Reading the interface of a minibinder, mutation by mutation

A phenylalanine in a loop of the target offers a binder both an aromatic ring to lean against and a backbone to hydrogen-bond with. The target is a glyoxalase/fosfomycin resistance/dioxygenase domain-containing protein from Marinomonas, and its partner is a 65-residue minibinder. All structures and binding outcomes here are computed predictions, and none comes from an experiment.

Target sequence: MSQHTVFVENLADATSYYQSVFGLQPKVGSESSEPTPSLSLSASGANKQGVSLLLVEDALAAMEATKVSHSMSAIEWHSAQFWEDYHAFSGFGVVFESLPNEQAQHKQVTFMDAYGVHWQLIATE

Starting binder: MEYIHALGFYEKDGEDIYEVELFREDGTVEIVELTDEEMRKRFPIAHKNLRRLIRRGYRRVFERR

The predicted pose of the binder on its target:
């Protein structure tokens, strides 16, 4: 399982965001204060998205990451309820890169979240 | 039911402008521009989160296909 590092200005705010928007949960025992506060989040329970984020509280690094965010690979998010997830994500203020592509075998759309992470929402059916 | 999806944000005449998709009840899709005040009043959670991107210097104008 690969882990994506996300630099954030405030660890608690970012944790709340990823819990609310993506349902990610803190990984027990992953909190660290060195060299800066950090915490791992992952998909919970039987949800096998394969998503793992390492949130690192470092405002300067967050500004530097902004410079390269659009060159980073999108994290896939597979959904059995594509339109429900699409609507929910939009309510949290993600930036969609295009309208959903409904002509593919599986509906899909790419977007950037509020921390500059790129995602691809893909219907499982 | 009508709903709105954020697509981009940019600065016009010193004001932050949000480009959003409006899904109308008749099935049509329209891109509209909202001021920061309109975005804050209508979609406060999304506004708070998008302000973080703007503070980091992100700017984007959506190009429709």
């Amino acid at each position: 399982m690969s882990q994506h590092t996300v630099f954030v200005e405030n660890l608690a705010d970012a944790t709340s965001y990823y819990q609310s928007v993506f349902g990610l949960q803190p990984k027990v025992g992953s909190e660290s204060s060195e060299p800066t506060p950090s915490l791992s989040l992952s998909a919970s329970g039987a949800n096998k998205q394969g998503v793992s984020l390492l949130l690192v509280e470092d405002a300067l690094a967050a500004m530097e990451a902004t410079k390269v965010s659009h060159s980073m690979s999108a994290i896939e998010w597979h959904s059995a309820q594509f339109w429900e997830d699409y609507h929910a994500f939009s309510g949290f203020g993600v930036v969609f890169e295009s309208l959903p592509n409904e002509q593919a075998q599986h509906k899909q759309v790419t977007f950037m979240d509020a921390y500059g992470v790129h995602w691809q929402l893909i219907a499982t059916e | 039911m009508e709903y709105i999806h954020a697509l981009g944000f940019y600065e016009k005449d010193g004001e932050d402008i949000y480009e959003v998709e409006l899904f109308r009840e008749d099935g049509t899709v329209e891109i509209v521009e909202l001021t920061d005040e309109e975005m804050r009043k209508r979609f406060p959670i999304a506004h708070k989160n998008l302000r973080r991107l703007i503070r980091r210097g992100y700017r984007r104008v959506f190009e429709r296909r």

That phenylalanine is F96, and its backbone pairs with A6 in the binder's first strand. The binder's first two strands also meet the target helix bearing Y86, H87 and S90, while its second helix lies across target F92, G93, M112, A114 and Y115. Each round mutates the current lead, the best design so far, and is judged against it.

Round 1. N49E lowers predicted affinity. In the binder's second helix, N49 touches target Y17 and A114 and hydrogen-bonds to the backbone of F92. Glutamate cannot donate a hydrogen bond as the amide can, and its charge may be unwelcome here. The mutant cannot be placed reliably on the target, so this remains an inference. The starting design stays.

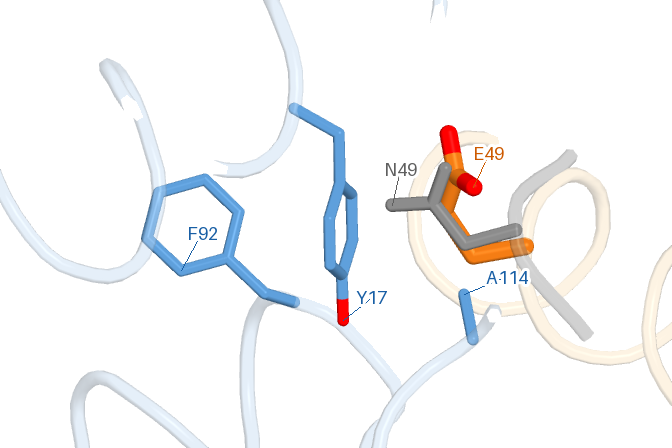
N49E, with the old side chain in gray, the new one in orange, and target Y17, F92 and A114 in blue. Each close-up shows one of several predicted models, with close polar atoms joined by dashes; the description keeps to bonds found in a majority of the models.

Round 2. G8Y+N49W is disfavored by the calculation and is dropped. Binder G8 only grazes target V95, and tryptophan removes the amide that N49 uses to bond with target F92. Either large ring could crowd the interface, but with no dependable model of the complex, neither can be singled out.

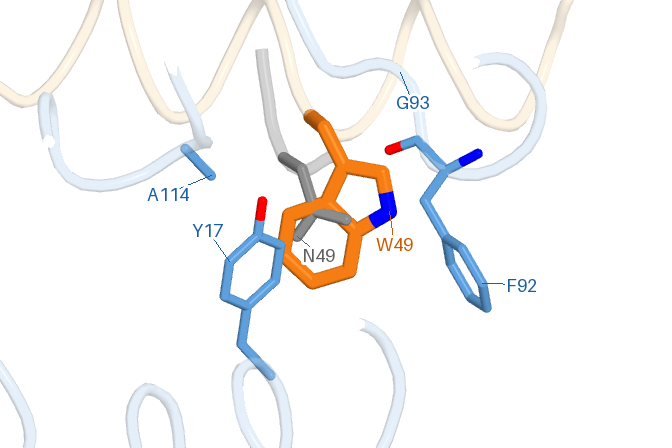
N49W beside target Y17, F92, G93 and A114.

Round 3. With I4A, predicted affinity rises, and the mutant becomes the current lead. Both residues at this first-strand position merely brush target S90, and elsewhere binder N49 loses contact with target A114. The contacts do not explain the gain, though a smaller side chain might let the strand settle more comfortably.

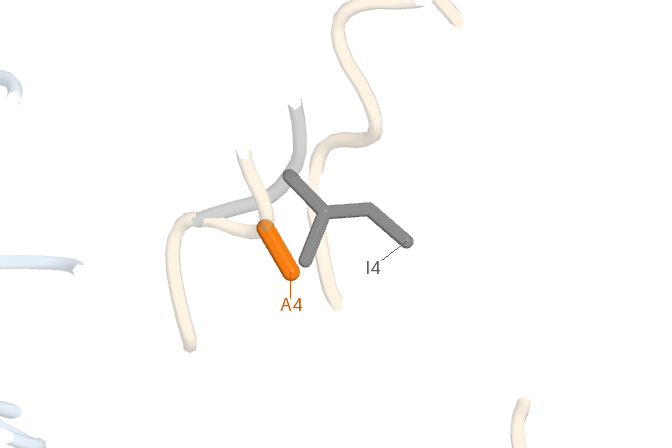
I4A, with no target residue near enough to be drawn.

Round 4. L50Q underperforms in silico, so leucine stays. From the binder's second helix, L50 rests against target G93 and V94. Glutamine adds a hydrogen bond to the G93 backbone but loses V94, and binder A6 trades its backbone pairing with target F96 for a bond to S90. The new polar contacts apparently fail to repay the disturbed pairing.

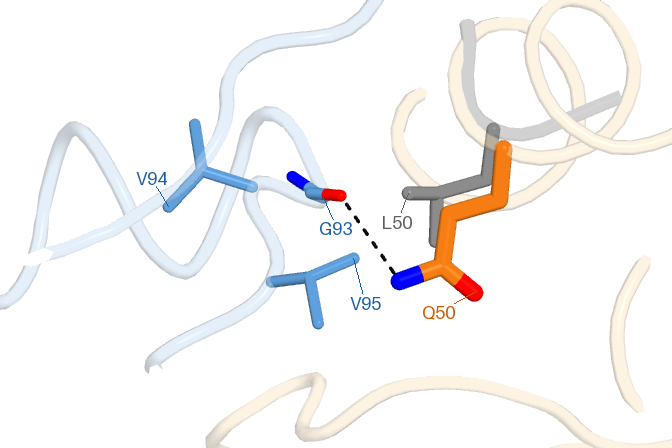
L50Q next to target G93, V94 and V95.

Round 5. Predicted affinity falls with H5N, which is not kept. Binder H5 sits among target Y86, H87, S90 and F96, hydrogen-bonding to H87. Asparagine bonds to Y86 and S90 instead, and both it and binder Y3 lose touch with H87. A small amide may gain little from bonds that it could equally make with water.

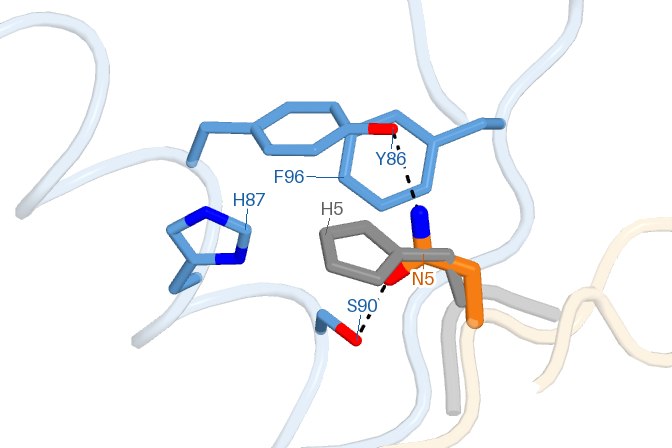
H5N among target Y86, H87, S90 and F96.

Round 6. A6V+N49Y outperforms the current lead in silico and replaces it. Binder V6 preserves the backbone pairing with target F96. Y49 gives up the hydrogen bond to target F92 and lies against Y17, F92 and A114, while binder R52 moves its hydrogen bond from target Y115 to the A114 backbone. Tyrosine plausibly suits this largely nonpolar patch, being uncharged and smaller than tryptophan, but valine may share the credit.

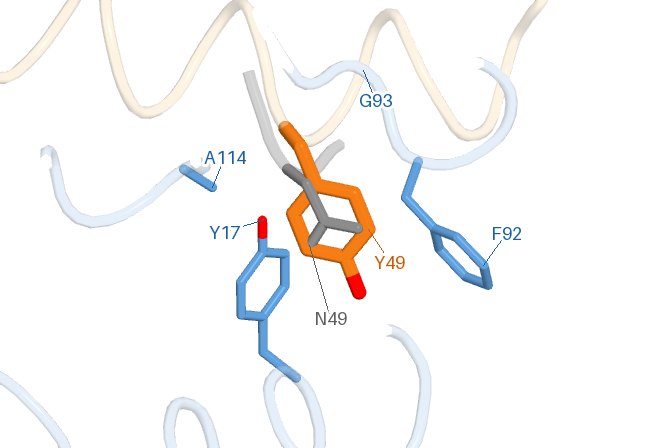
N49Y with target Y17, F92, G93 and A114.

Round 7. Y3R+A4P sends predicted affinity sharply down and is discarded. Binder R3 still contacts target H87, and P4 presses more closely on target S90 than alanine does. However, binder L7 loses target L99, and binder E21 loses its hydrogen bond to target Y86. Proline may distort the strand, although removing the aromatic ring at position 3 could also matter.

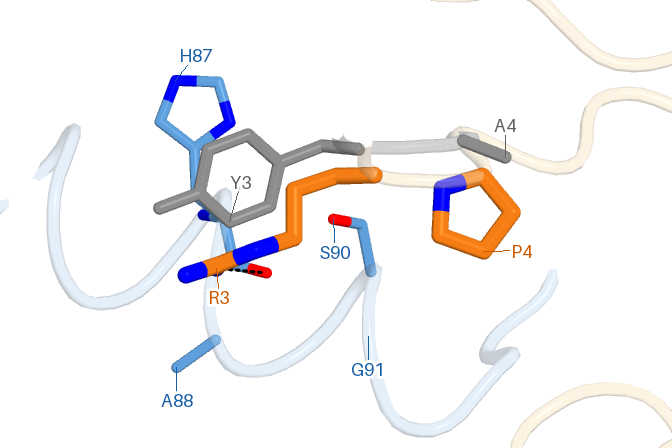
Y3R+A4P near target H87, A88, S90 and G91.

Round 8. The calculation strongly disfavors E21F+R60K, and the current lead stands. Phenylalanine at binder position 21 touches target L99 but cannot reproduce glutamate's hydrogen bond to Y86. Binder R60 contacts target V95 and E97 and bonds to the E97 backbone, whereas lysine only skims that loop. Either loss could contribute, and this pair cannot separate them.

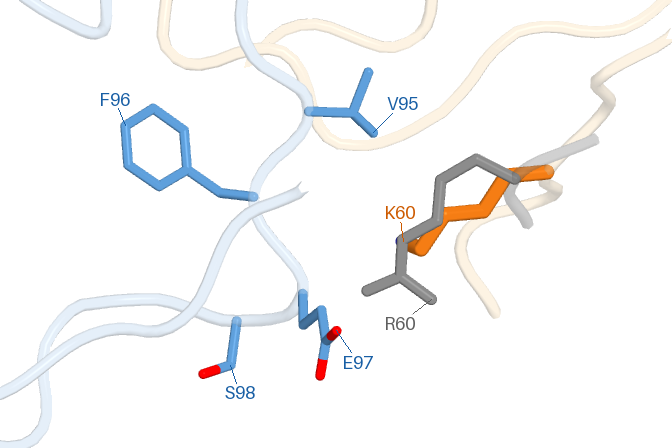
R60K alongside target V95, F96, E97 and S98.

Round 9. For A4L+H5A, predicted affinity is lower, and neither mutation is carried forward. Binder L4 makes a backbone hydrogen bond to target S90, while A5 retains only target F96 among the histidine's partners. The bond from binder E21 to target Y86 also disappears. Renewed bulk at position 4 would fit round 3 as an explanation, but the trimmed histidine is a candidate too.

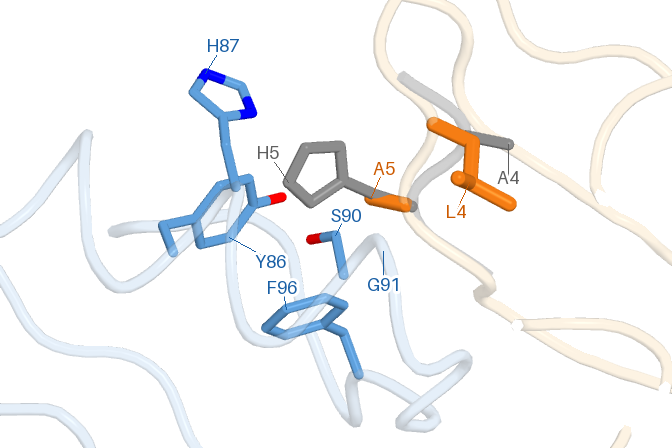
A4L+H5A facing target Y86, H87, S90, G91 and F96.

Round 10. H5A+R60S raises predicted affinity and becomes the current lead. Binder A5 keeps target Y86 and F96 while giving up H87 and S90, and S60 lets go of target E97 and scarcely reaches V95. In exchange, binder Y58 gains target Y115, and binder F62 gains target S98 and L99. Smaller side chains may let the binder's terminal loop reseat. Neither mutation is tested alone, but H5 and R60 are evidently dispensable together, which shifts suspicion toward E21F and A4L in the previous two rounds.

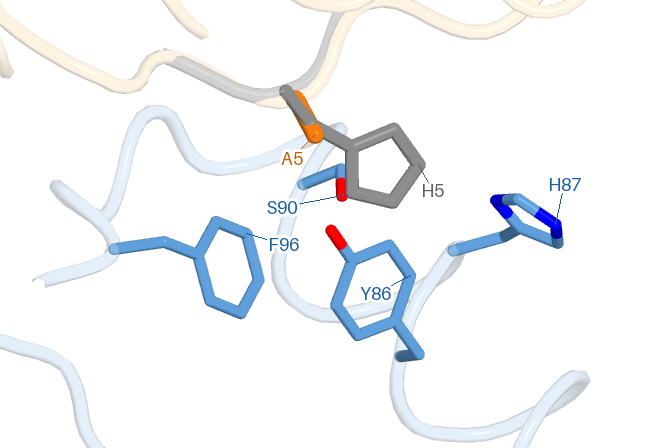
H5A with target Y86, H87, S90 and F96.

Round 11. Y3T+G57W underperforms in silico and is set aside. Binder T3 replaces tyrosine's packing against target H87 with a hydrogen bond, and W57, like glycine, hardly meets target T66. Its binder neighbor Y58 loses target T66, S69 and M112. Glycine permits backbone angles that other residues resist, so it may help position Y58, though Y3T could carry a cost as well.

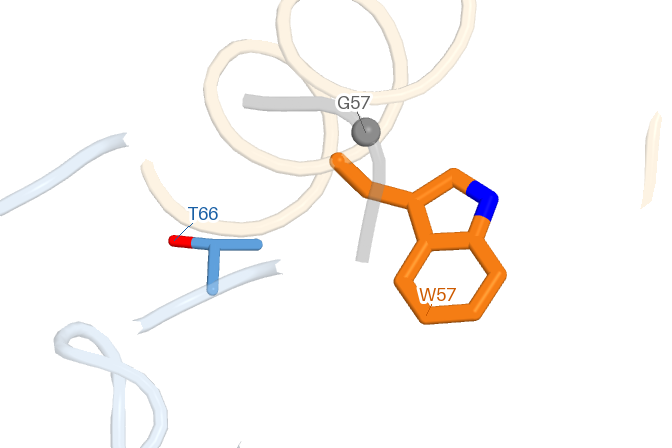
G57W near target T66.

Round 12. Predicted affinity is far lower with A5P+V61K, leaving the current lead in place. Binder P5 keeps target Y86 and F96 and adds S90, and K61 touches target E97 as valine does. The losses lie farther away: binder I45 leaves target F92, and binder A46 loses its backbone bond to target G91. A proline in the strand may shift the whole binder, although the lysine cannot be cleared.

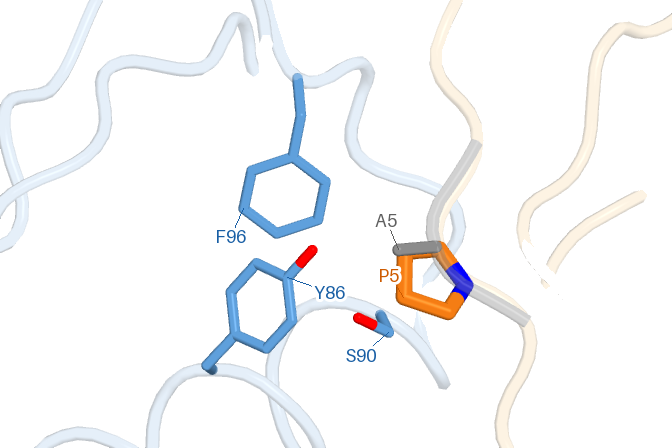
A5P beside target Y86, S90 and F96.

Round 13. F23A+A46K is disfavored by the calculation and is not adopted. In the binder's second strand, F23 lies against target Y86 and H87, whereas alanine makes no lasting contact. K46 exchanges the backbone pairing with target G91 for a bond to the S90 backbone and contact with G93, which binder L50 loses. Both lost aromatic packing and crowding by lysine are plausible causes.

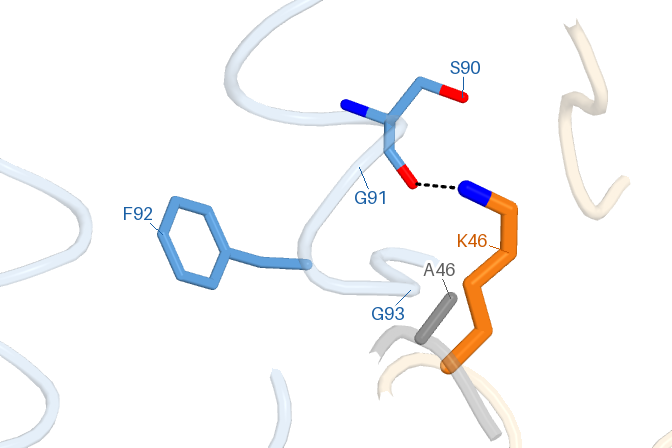
A46K next to target S90, G91, F92 and G93.

Round 14. With F23L+L53R, predicted affinity falls steeply, and both are dropped. The mutant has no trustworthy modelled position, so only the old contacts offer clues. Binder L53 rests on target M112 and A114, a nonpolar spot where arginine's charge would probably be costly. F23L also removes the ring facing target Y86 and H87.

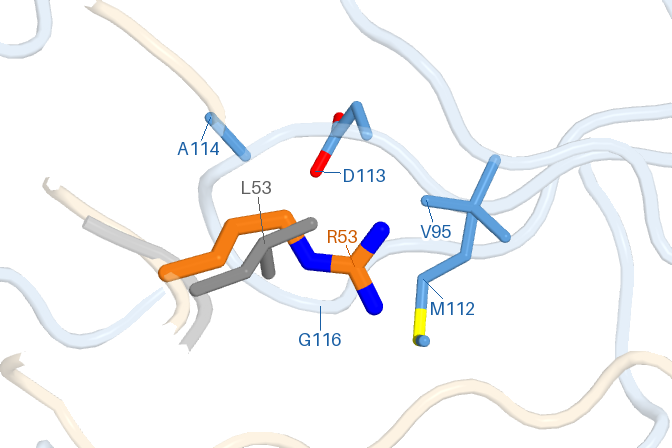
L53R among target V95, M112, D113, A114 and G116.

Round 15. Y10F+E30D gives higher predicted affinity and takes over as the current lead. The first mutation removes a hydroxyl in the binder's first strand, and the second shortens an acidic side chain in its third. Neither position has a persistent target contact before or after, so the interface offers no explanation. An effect on the binder's own fold is possible.

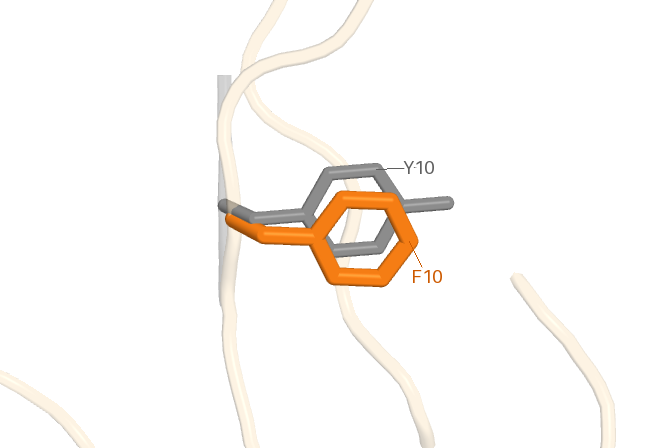
Y10F, with no target residue close enough to show.

Round 16. V6F+L53V underperforms by a wide margin in silico and is rejected. Binder F6 keeps the backbone pairing with target F96 and adds contact with G93, while V53 still reaches target M112 and A114. Yet binder A46 loses its bond to target G91, and binder F9 and V61 lose target V95 and E97, respectively. The larger ring may wedge the surfaces apart, or the shorter valine, less suited to a helix, may seat poorly.

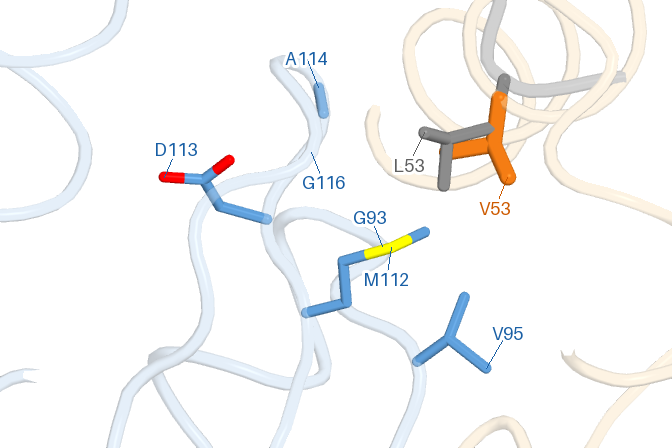
L53V with target G93, V95, M112, D113, A114 and G116.

The best design overall is the lead from round 15, whose predicted affinity is far higher than that of the start and whose interface is modelled with confidence. It carries I4A+H5A+A6V+Y10F+E30D+N49Y+R60S.

Final binder: MEYAAVLGFFEKDGEDIYEVELFREDGTVDIVELTDEEMRKRFPIAHKYLRRLIRRGYRSVFERR

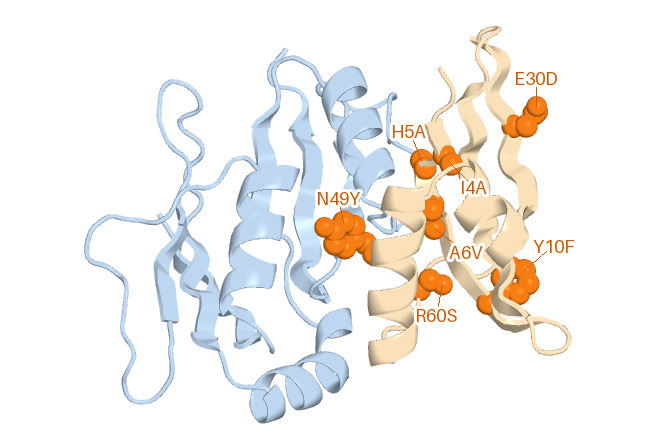
The final complex, with the target in pale blue, the binder in pale orange and side chains that differ from the start as orange spheres.

Against this target, the predictions favor backbone hydrogen bonds from binder position 6 to target F96 and from position 46 to target G91, with compact side chains at and around them: alanine at 4, 5 and 46, and valine at 6. Facing target Y86 and H87, they favor aromatic residues at binder positions 3 and 23 and a hydrogen-bond acceptor, glutamate, at 21.

Along the binder's second helix, the preferred arrangement has tyrosine at 49 against target Y17, F92 and A114, leucine at 50 over target G93, and leucine at 53 on target M112 and A114. Binder R56 forms a salt bridge with target E9, and binder Y58 lies among target T66, M112 and Y115, though neither is tested by mutation.

The calculations disfavor designs with proline in the first strand, bulk at 4, 6, 46 or 57, charge at 49 or 53, or a polar amide at 5 or 50. Many of these warnings rest on paired mutations and are provisional. Across them, the predictions favor preserving backbone pairing and nonpolar fit over adding a local hydrogen bond or a larger ring at their expense.